User: How does a nanobody grip a surface of strands and helices where greasy side chains lie among amides and arginines? The target is a RelE/ParE family toxin from a type II toxin-antitoxin system of Hyphomonas.

Target: MNVRISQQALSDLQAIYRQGVRQFGEQQATAYQQAMNEAFRFIAEFPNANRVRAEFAKPYRIHRHQAHLIFYRVEDDEVHITRIRHGREDWNPNG

Starting nanobody: QVQLVETGGGLVQAGGSLRLSCAASGRTLSYYAVAWFRQAPGTEREFVALIIVGGFIKYADSVKGRFVISRDNDKNMAYLQMNSLKSEDTAIYYCGAATSIILNAATIKVEITYWGQGTQVTVSS

Co-folded model of the target and the binder:
């Protein structure tokens, strides 16, 4: 299945990478991002492995990748990665 | 809106190297993925390389191992280091700012929203 990475998710990836470089160095940040890329591949292969959640304004799915949550939806045979947020943030995934 | 300007093109002998630069203005590149495309006369524009971040980089098979894409968001710049150049690398090179990336097992599709005007690279034998 195709995976579409939204502009907001592209921005989230860059912020995560920049913070990872600052906190742990470039090698660790690169490895974390490479593992994140494999998580996108997993979601593309098994898009329904994570349950649909409807407790917020829009239906969505969440895939946990280490310290982060990958927010996505499945629409028209395409996975849409909408946000990538730290698992310990107070968040509302309405966007 | 971002404006993109490519520099660093020119004439180079086969086996040589060039470094292309893509300077952005108007908005920070941190909102975009950055890609390089190229176009030889009589052909369609073809994908060369993509960078989101240091751990998310993709190359066309024809340039893999010879070209290195990078970016510096603090300077609002992206780069393409081209090594071991061949005559078939002769083309106009364009940088592009992408607002969406589509992945599948076989391909990457890059949806470029903003293009630079291009810089000519000519590789002589």
């Amino acid at each position: 299945m195709n995976v579409r990475i939204s502009q907001q998710a592209l921005s989230d990836l860059q912020a995560i990478y920049r913070q990872g470089v600052r906190q742990f160095g470039e090698q660790q940040a690169t490895a974390y991002q490479q593992a994140m890329n494999e998580a996108f591949r997993f979601i593309a292969e098994f898009p329904n492995a994570n349950r649909v959640r409807a407790e917020f304004a829009k239906p969505y799915r969440i895939h946990r990748h280490q310290a982060h949550l990958i927010f996505y939806r499945v629409e028209d045979d395409e996975v849409h990665i909408t946000r990538i947020r730290h698992g310990r943030e107070d968040w509302n995934p309405n966007g | 809106q971002v404006q993109l300007v490519e520099t660093g093109g020119g004439l180079v002998q086969a086996g040589g190297s060039l470094r292309l630069s893509c300077a952005a203005s108007g908005r920070t590149l941190s909102y975009y993925a950055v890609a390089w495309f190229r176009q030889a006369p009589g052909t369609e524009r073809e994908f060369v390389a993509l960078i989101i971040v240091g751990g998310f980089i993709k190359y066309a098979d024809s340039v893999k191992g010879r070209f290195v894409i990078s970016r510096d968001n603090d300077k609002n710049m992206a780069y393409l280091q081209m090594n071991s150049l061949k005559s078939e690398d002769t083309a106009i090179y364009y940088c592009g700012a992408a607002t969406s990336i589509i992945l599948n097992a076989a391909t990457i599709k890059v949806e470029i929203t903003y293009w630079g005007q291009g810089t000519q690279v000519t590789v002589s034998s």

Model: It has to cover the greasy patches while leaving polar groups with partners. All structures and outcomes here are computed, not measured. Numbering runs sequentially along each chain, with no antibody scheme. Mutations are always in the binder, and the residues they touch are the target's. Each trial is compared with the baseline, the best design so far.

User: The first trial is Tyr31Thr, Ala98Trp and Ile101Tyr. Tyr31 grazes Gln7, Ser11 and Gln14, Ala98 grazes Leu10, and CDR3's Ile101 rests on Leu10 while pairing backbones with Ile5. A help, a hindrance or neither?

Model: A large predicted hindrance, with no reliable pose. Two bulky rings may overcrowd the space around target Leu10.

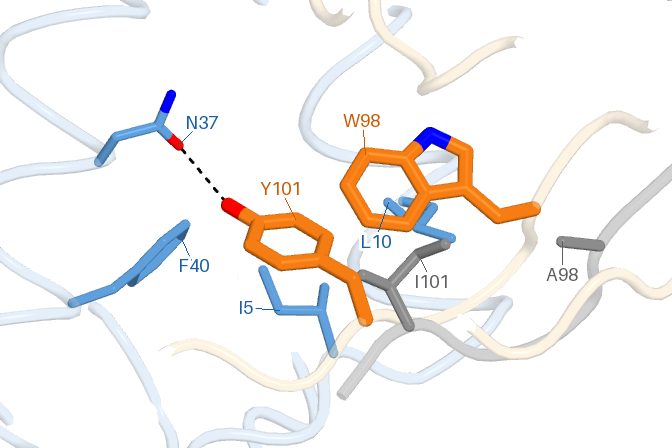
Ile101Tyr and Ala98Trp near target Ile5 and Leu10, with old side chains gray, new ones orange and target residues blue. In every panel, a dashed line is a polar contact in that particular model; the text follows the consensus of the predictions, so the two can differ.

User: In CDR2, Ile52 touches Leu10 and Leu13, and Phe56 covers Ile5, Asn37 and Phe40. CDR3's Ile102 lies against Asn2 and Arg4. What's the verdict on Ile52Met, Phe56Tyr and Ile102Thr?

Model: Unfavorable: much weaker predicted binding, and no dependable placement. Altering both hydrophobic CDR2 contacts together may spoil the fit.

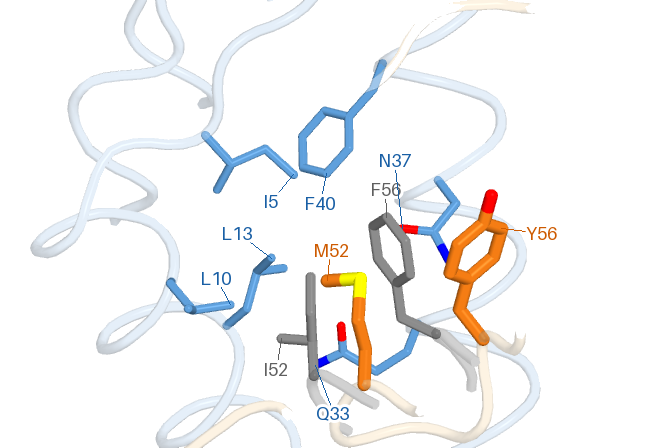
Phe56Tyr and Ile52Met beside target Leu10, Leu13 and Phe40.

User: Leu29 brushes Gln14, Val53 sits against Gln14, Tyr17 and Gln33, and Asn104 hydrogen-bonds to Asn2. Does Leu29Lys with Val53Thr and Asn104Leu bind more poorly, as my colleague thinks?

Model: Yes, far more poorly in the prediction, and its position is uncertain. Leucine cannot make Asn104's side-chain hydrogen bond, which is one possible cause.

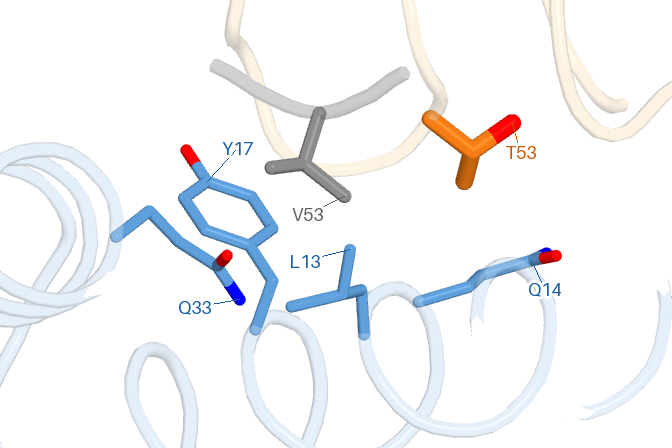
Val53Thr among target Gln14, Tyr17 and Gln33.

User: CDR1's Ala33 touches Leu10, Ile102 meets Asn2 and Arg4, and Ala105 just reaches Arg41. Do Ala33Lys, Ile102Gln and Ala105Tyr help or hurt?

Model: They hurt badly, by prediction, leaving no trustworthy complex. A long, charged lysine seems ill suited to the spot beside greasy Leu10.

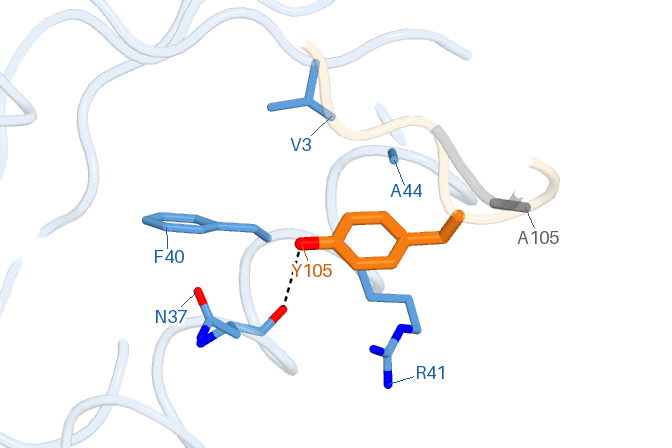
Ala105Tyr near target Phe40 and Arg41.

User: Consider Tyr31Ser, Gly55Thr and Phe56Thr. Tyr31 skims the Gln7 region, Gly55 skims Tyr17 and Thr30, and Phe56 covers Ile5, Asn37 and Phe40. Is binding raised, lowered or preserved?

Model: Lowered, in the model. Ser31 hydrogen-bonds to Gln7 and Thr55 meets Thr30, but Thr56 only brushes Gln33 and Asn37, and binder Ile52 leaves Leu10 and Leu13. The lost hydrophobic burial probably outweighs the gains.

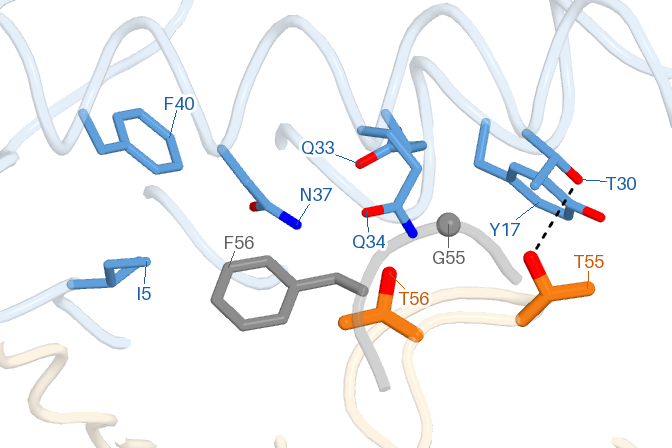
Phe56Thr and Gly55Thr near target Thr30, Asn37 and Phe40.

User: Tyr32's backbone bonds to Gln14, Phe56 reaches Phe40, and Ile102 flanks Arg4. Does a variant with Tyr32Arg, Phe56Leu and Ile102Leu lose affinity?

Model: Yes, predicted affinity falls sharply, with no convincing pose to inspect. Removing two aromatic rings may matter, but the cause is unresolved.

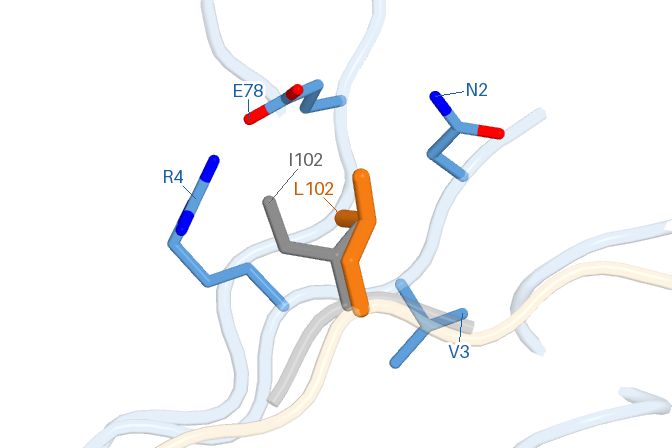
Ile102Leu beside target Asn2 and Arg4.

User: Next come Leu29Tyr, Gly55Asn and Ile101Leu. Leu29 is marginal at Gln14, as is Gly55 at Thr30, while Ile101 contacts Ile5 and Leu10. Help, hindrance or neither?

Model: A predicted hindrance. Tyr29 stays marginal, Asn55 meets Thr30, and Leu101 keeps the backbone pairing while packing against Ile5 and Leu10. Binder Ile52 again loses both target leucines, suggesting that CDR2 is displaced.

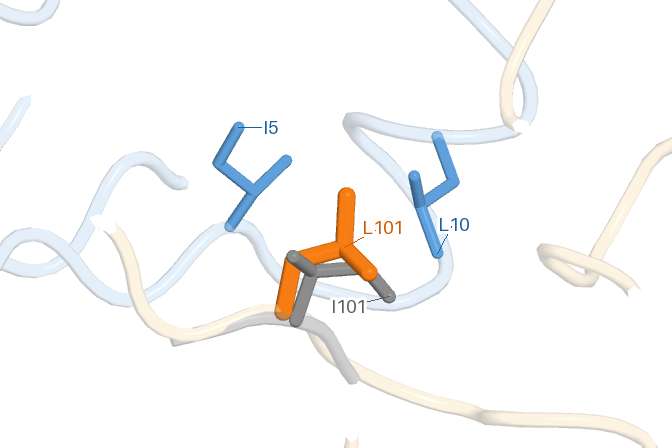
Ile101Leu against target Ile5 and Leu10.

User: What's the verdict on Tyr31Phe, Phe56Tyr and Ile57Thr? Tyr31 grazes Ser11, Phe56 spans Ile5, Asn37 and Phe40, and Ile57 has no lasting contact.

Model: Unfavorable: weaker modelled binding. Phe31 settles on Ser11 and Thr57 stays clear. Tyr56 hydrogen-bonds to Asn37 but gives up Ile5 and Phe40, so its hydroxyl may draw the ring from the greasy patch.

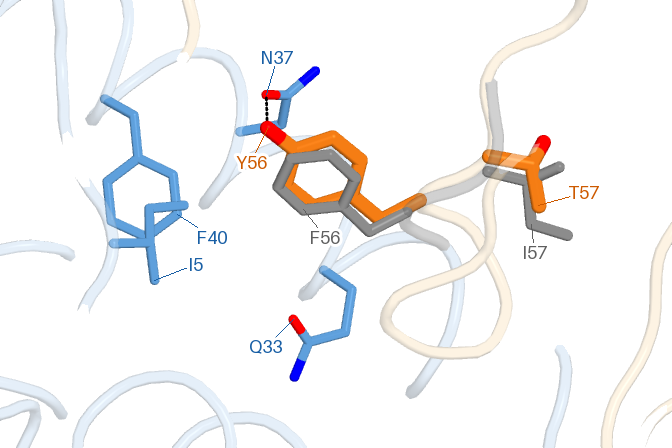
Phe56Tyr and Ile57Thr, with target Ile5, Asn37 and Phe40.

User: Tyr31 and Gly55 touch the helices lightly, and Phe56 lies on Ile5, Asn37 and Phe40. Is my colleague correct that Tyr31Lys, Gly55His and Phe56Leu weaken binding?

Model: Yes, the predicted drop is large. His55 hydrogen-bonds to Glu26, but Lys31 and Leu56 make only glancing contact, and binder Ile52 loses both leucines. A new peripheral bond apparently cannot replace central packing.

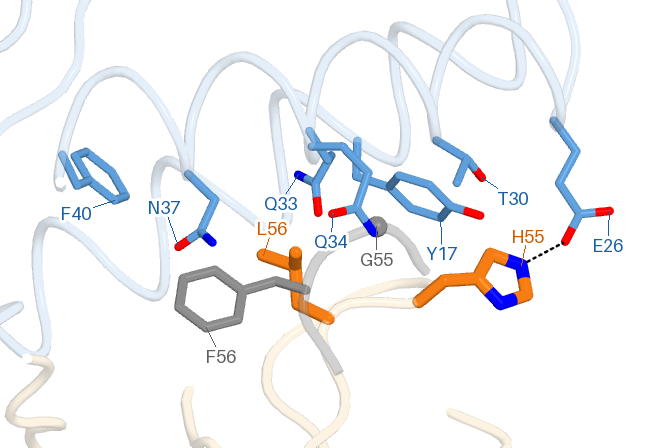
Phe56Leu and Gly55His near target Glu26, Thr30 and Asn37.

User: Val53 contacts Gln14, Tyr17 and Gln33, Gly55 hovers by Tyr17 and Thr30, and Thr99 pairs backbones with Gln7. Do Val53Thr, Gly55Ala and Thr99Ser help or hurt?

Model: They help, by prediction, and become the baseline. Ala55 nestles against Tyr17, Thr30 and Gln33, Thr53 reaches Leu13, and Ser99 keeps the pairing. Binder Asp74 also gains a salt bridge to Arg18. A methyl at 55 may fill a shallow gap without displacing the loop, though credit is shared. Val53Thr also appeared in the third trial, so its companions evidently matter.

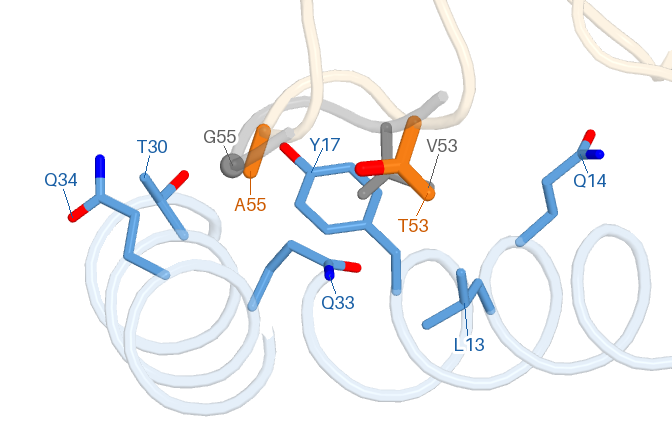
Val53Thr and Gly55Ala among target Leu13, Tyr17, Thr30 and Gln33.

User: Consider Ser30Gly, Tyr32Met and Ser100Thr. The backbones of Ser30 and Tyr32 bond to Gln14, and Ser100 hydrogen-bonds to Arg4. Is binding raised, lowered or preserved?

Model: Computed binding is lowered. Both Gln14 bonds survive, and Thr100 bonds to Ile5's backbone instead of Arg4. Binder Ala33 loses Leu10 and Ile52 loses Leu13, suggesting looser seating on the helix.

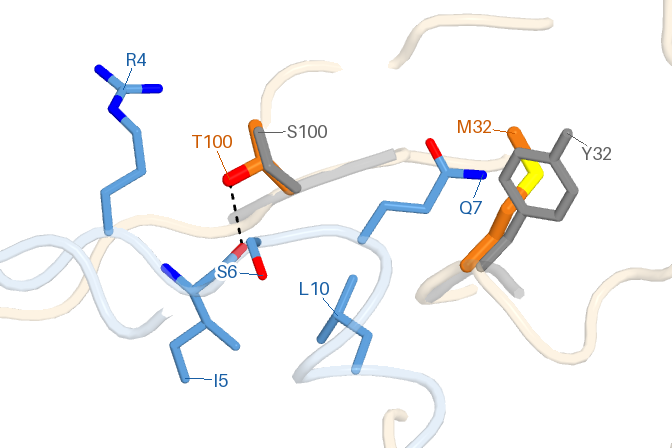
Ser100Thr and Tyr32Met near target Arg4, Ile5 and Gln7.

User: Gly54 brushes Tyr17, Phe56 now contacts Ile5, Gln33 and Asn37, and Leu103 rests on Ile5 while pairing backbones with Val3. Do Gly54Asp, Phe56Ile and Leu103Ile cost affinity?

Model: Yes, predicted affinity is lost. Asp54 meets Tyr17 and Ile103 extends to Phe40 and Arg41, but Ile56 hardly reaches the target, and binder Ala33 and Ile52 leave Leu10. Isoleucine probably lacks the ring's reach.

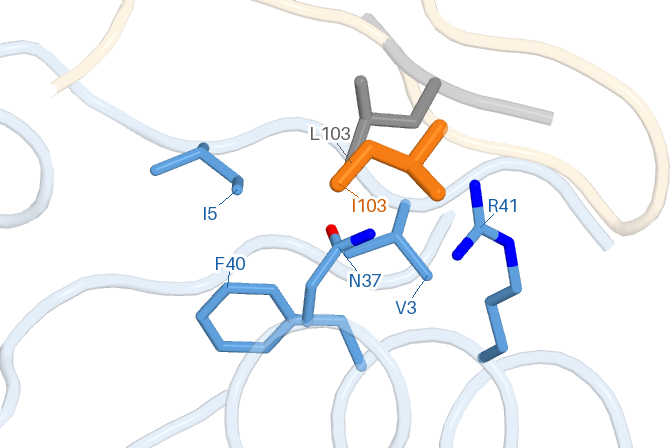
Leu103Ile beside target Val3, Ile5, Phe40 and Arg41.

User: Leu29 grazes Gln14, Ser30's backbone bonds to it, and Ile101 pairs with and leans on Ile5. Are Leu29Ile, Ser30Gly and Ile101Met a help, a hindrance or neither?

Model: A hindrance, as modelled. Ile29 loses contact, Gly30 keeps its bond, and Met101 touches Ile5 and Leu10. Binder Phe56 comes off Ile5 and Gln33, perhaps nudged by the longer methionine.

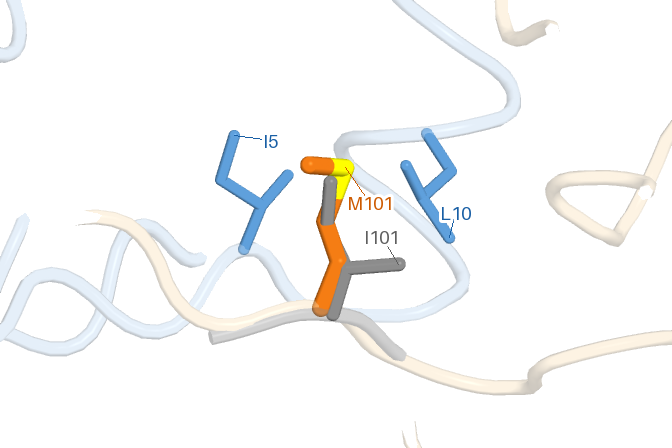
Ile101Met against target Ile5 and Leu10.

User: Ile52 sits on Leu10 and Leu13, Ser99 pairs with Gln7, and Ile102 meets Asn2 and Arg4. What's the verdict on Ile52Arg, Ser99Arg and Ile102Phe?

Model: Strongly unfavorable in the prediction, with no credible pose. Burying arginine against leucines is likely costly, and the added positive charge may repel target Arg4.

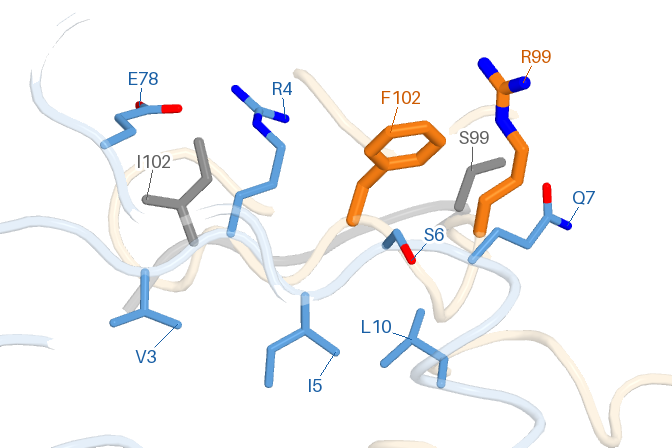
Ile102Phe and Ser99Arg laid onto the earlier design's pose, near target Arg4 and Gln7.

User: Ile52 touches those leucines, Ser100 hydrogen-bonds to Arg4, and Ile102 lies along Asn2 and Arg4. Do Ile52Val, Ser100Ala and Ile102Thr bind more poorly, as my colleague suspects?

Model: No, predicted binding is stronger, and this becomes the baseline. Val52 keeps both leucines, Ala100 rests on Arg4, and Thr102 retains Asn2. Binder Thr53 gains a hydrogen bond to Gln33, and Ile101 reaches Leu10, although Leu103 slips off Ile5. Smaller side chains may let the loops settle together, but no single mutation can be credited.

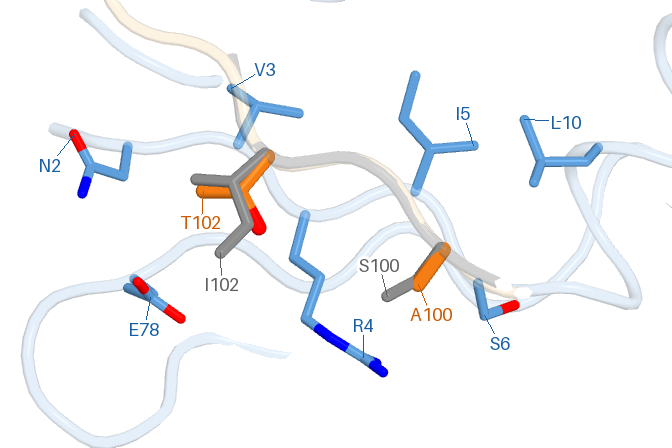
Ile102Thr and Ser100Ala along target Asn2, Arg4 and Ile5.

User: Tyr31 skims Gln7, Ser11 and Gln14, Gly54 skims Tyr17, and Lys109 has no steady partner. Do Tyr31Thr, Gly54Lys and Lys109Arg help or hurt?

Model: Neither, by prediction, so the baseline stays. Thr31 hydrogen-bonds to Gln7, while Lys54 and Arg109 form salt bridges with Glu26 and Glu78, respectively. Such bridges may gain little if exposed to water, and binder Thr53 loses its Gln33 bond.

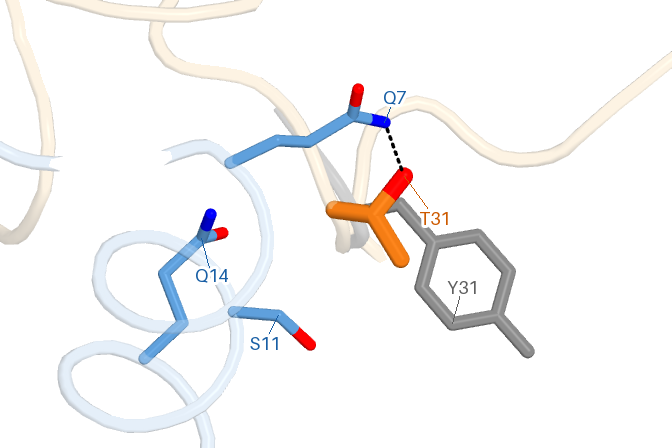
Tyr31Thr beside target Gln7, Ser11 and Gln14.

User: Consider Ala100Leu, Ile101Val and Leu103Arg. Ala100 rests on Arg4, while Ile101 and Leu103 pair backbones with Ile5 and Val3, respectively. Is binding raised, lowered or preserved?

Model: Greatly lowered, in the model. Leu100 takes over the Ile5 pairing, Val101 moves to Asn2 and Arg4, and Arg103 loses Val3. CDR3 appears to slip out of register, which probably explains why binder Ala33 and Val52 lose leucine contacts.

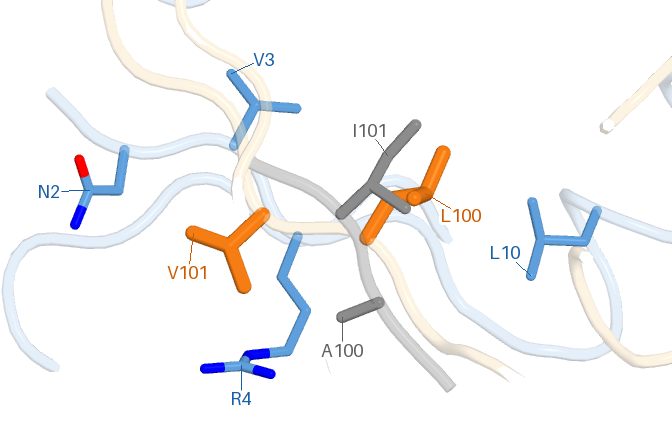
Ile101Val and Ala100Leu near target Asn2, Arg4 and Leu10, with the old binder laid onto the new pose.

User: Which design comes out best?

Model: The one carrying Ile52Val, Val53Thr, Gly55Ala, Thr99Ser, Ser100Ala and Ile102Thr. It has a confident modelled interface and is predicted to bind far better than the start.

Final nanobody: QVQLVETGGGLVQAGGSLRLSCAASGRTLSYYAVAWFRQAPGTEREFVALIVTGAFIKYADSVKGRFVISRDNDKNMAYLQMNSLKSEDTAIYYCGAASAITLNAATIKVEITYWGQGTQVTVSS

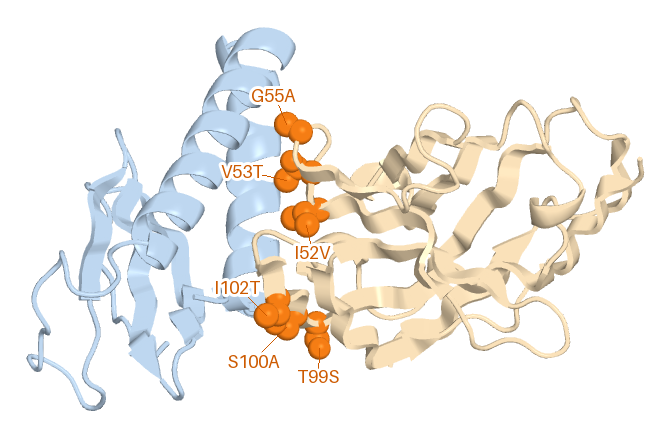
The final complex, with the target pale blue, the binder pale orange and side chains that differ from the start as orange spheres.

User: So what does this target want from a binder?

Model: The predictions favor a CDR3 held in register, with binder positions 99, 101 and 103 pairing backbones with target Gln7, Ile5 and Val3. They favor hydrophobic cover for target Ile5, Leu10 and Leu13 from binder Ala33, Val52, Phe56 and Ile101. Every trial replacing Phe56 or Ile101 fares worse, though always alongside other mutations.

Compact side chains suit binder positions 53, 55, 99, 100 and 102. Around them, the best design keeps polar partners: binder Arg71, Asn73 and the CDR1 backbone for target Gln14, Asn104 for Asn2, Glu111 for Arg4, and Asp74 for Arg18.

The predictions argue against charge or extra bulk beside the target's leucines, against shifting the CDR3 register, and against trading central packing for polar contacts at the rim.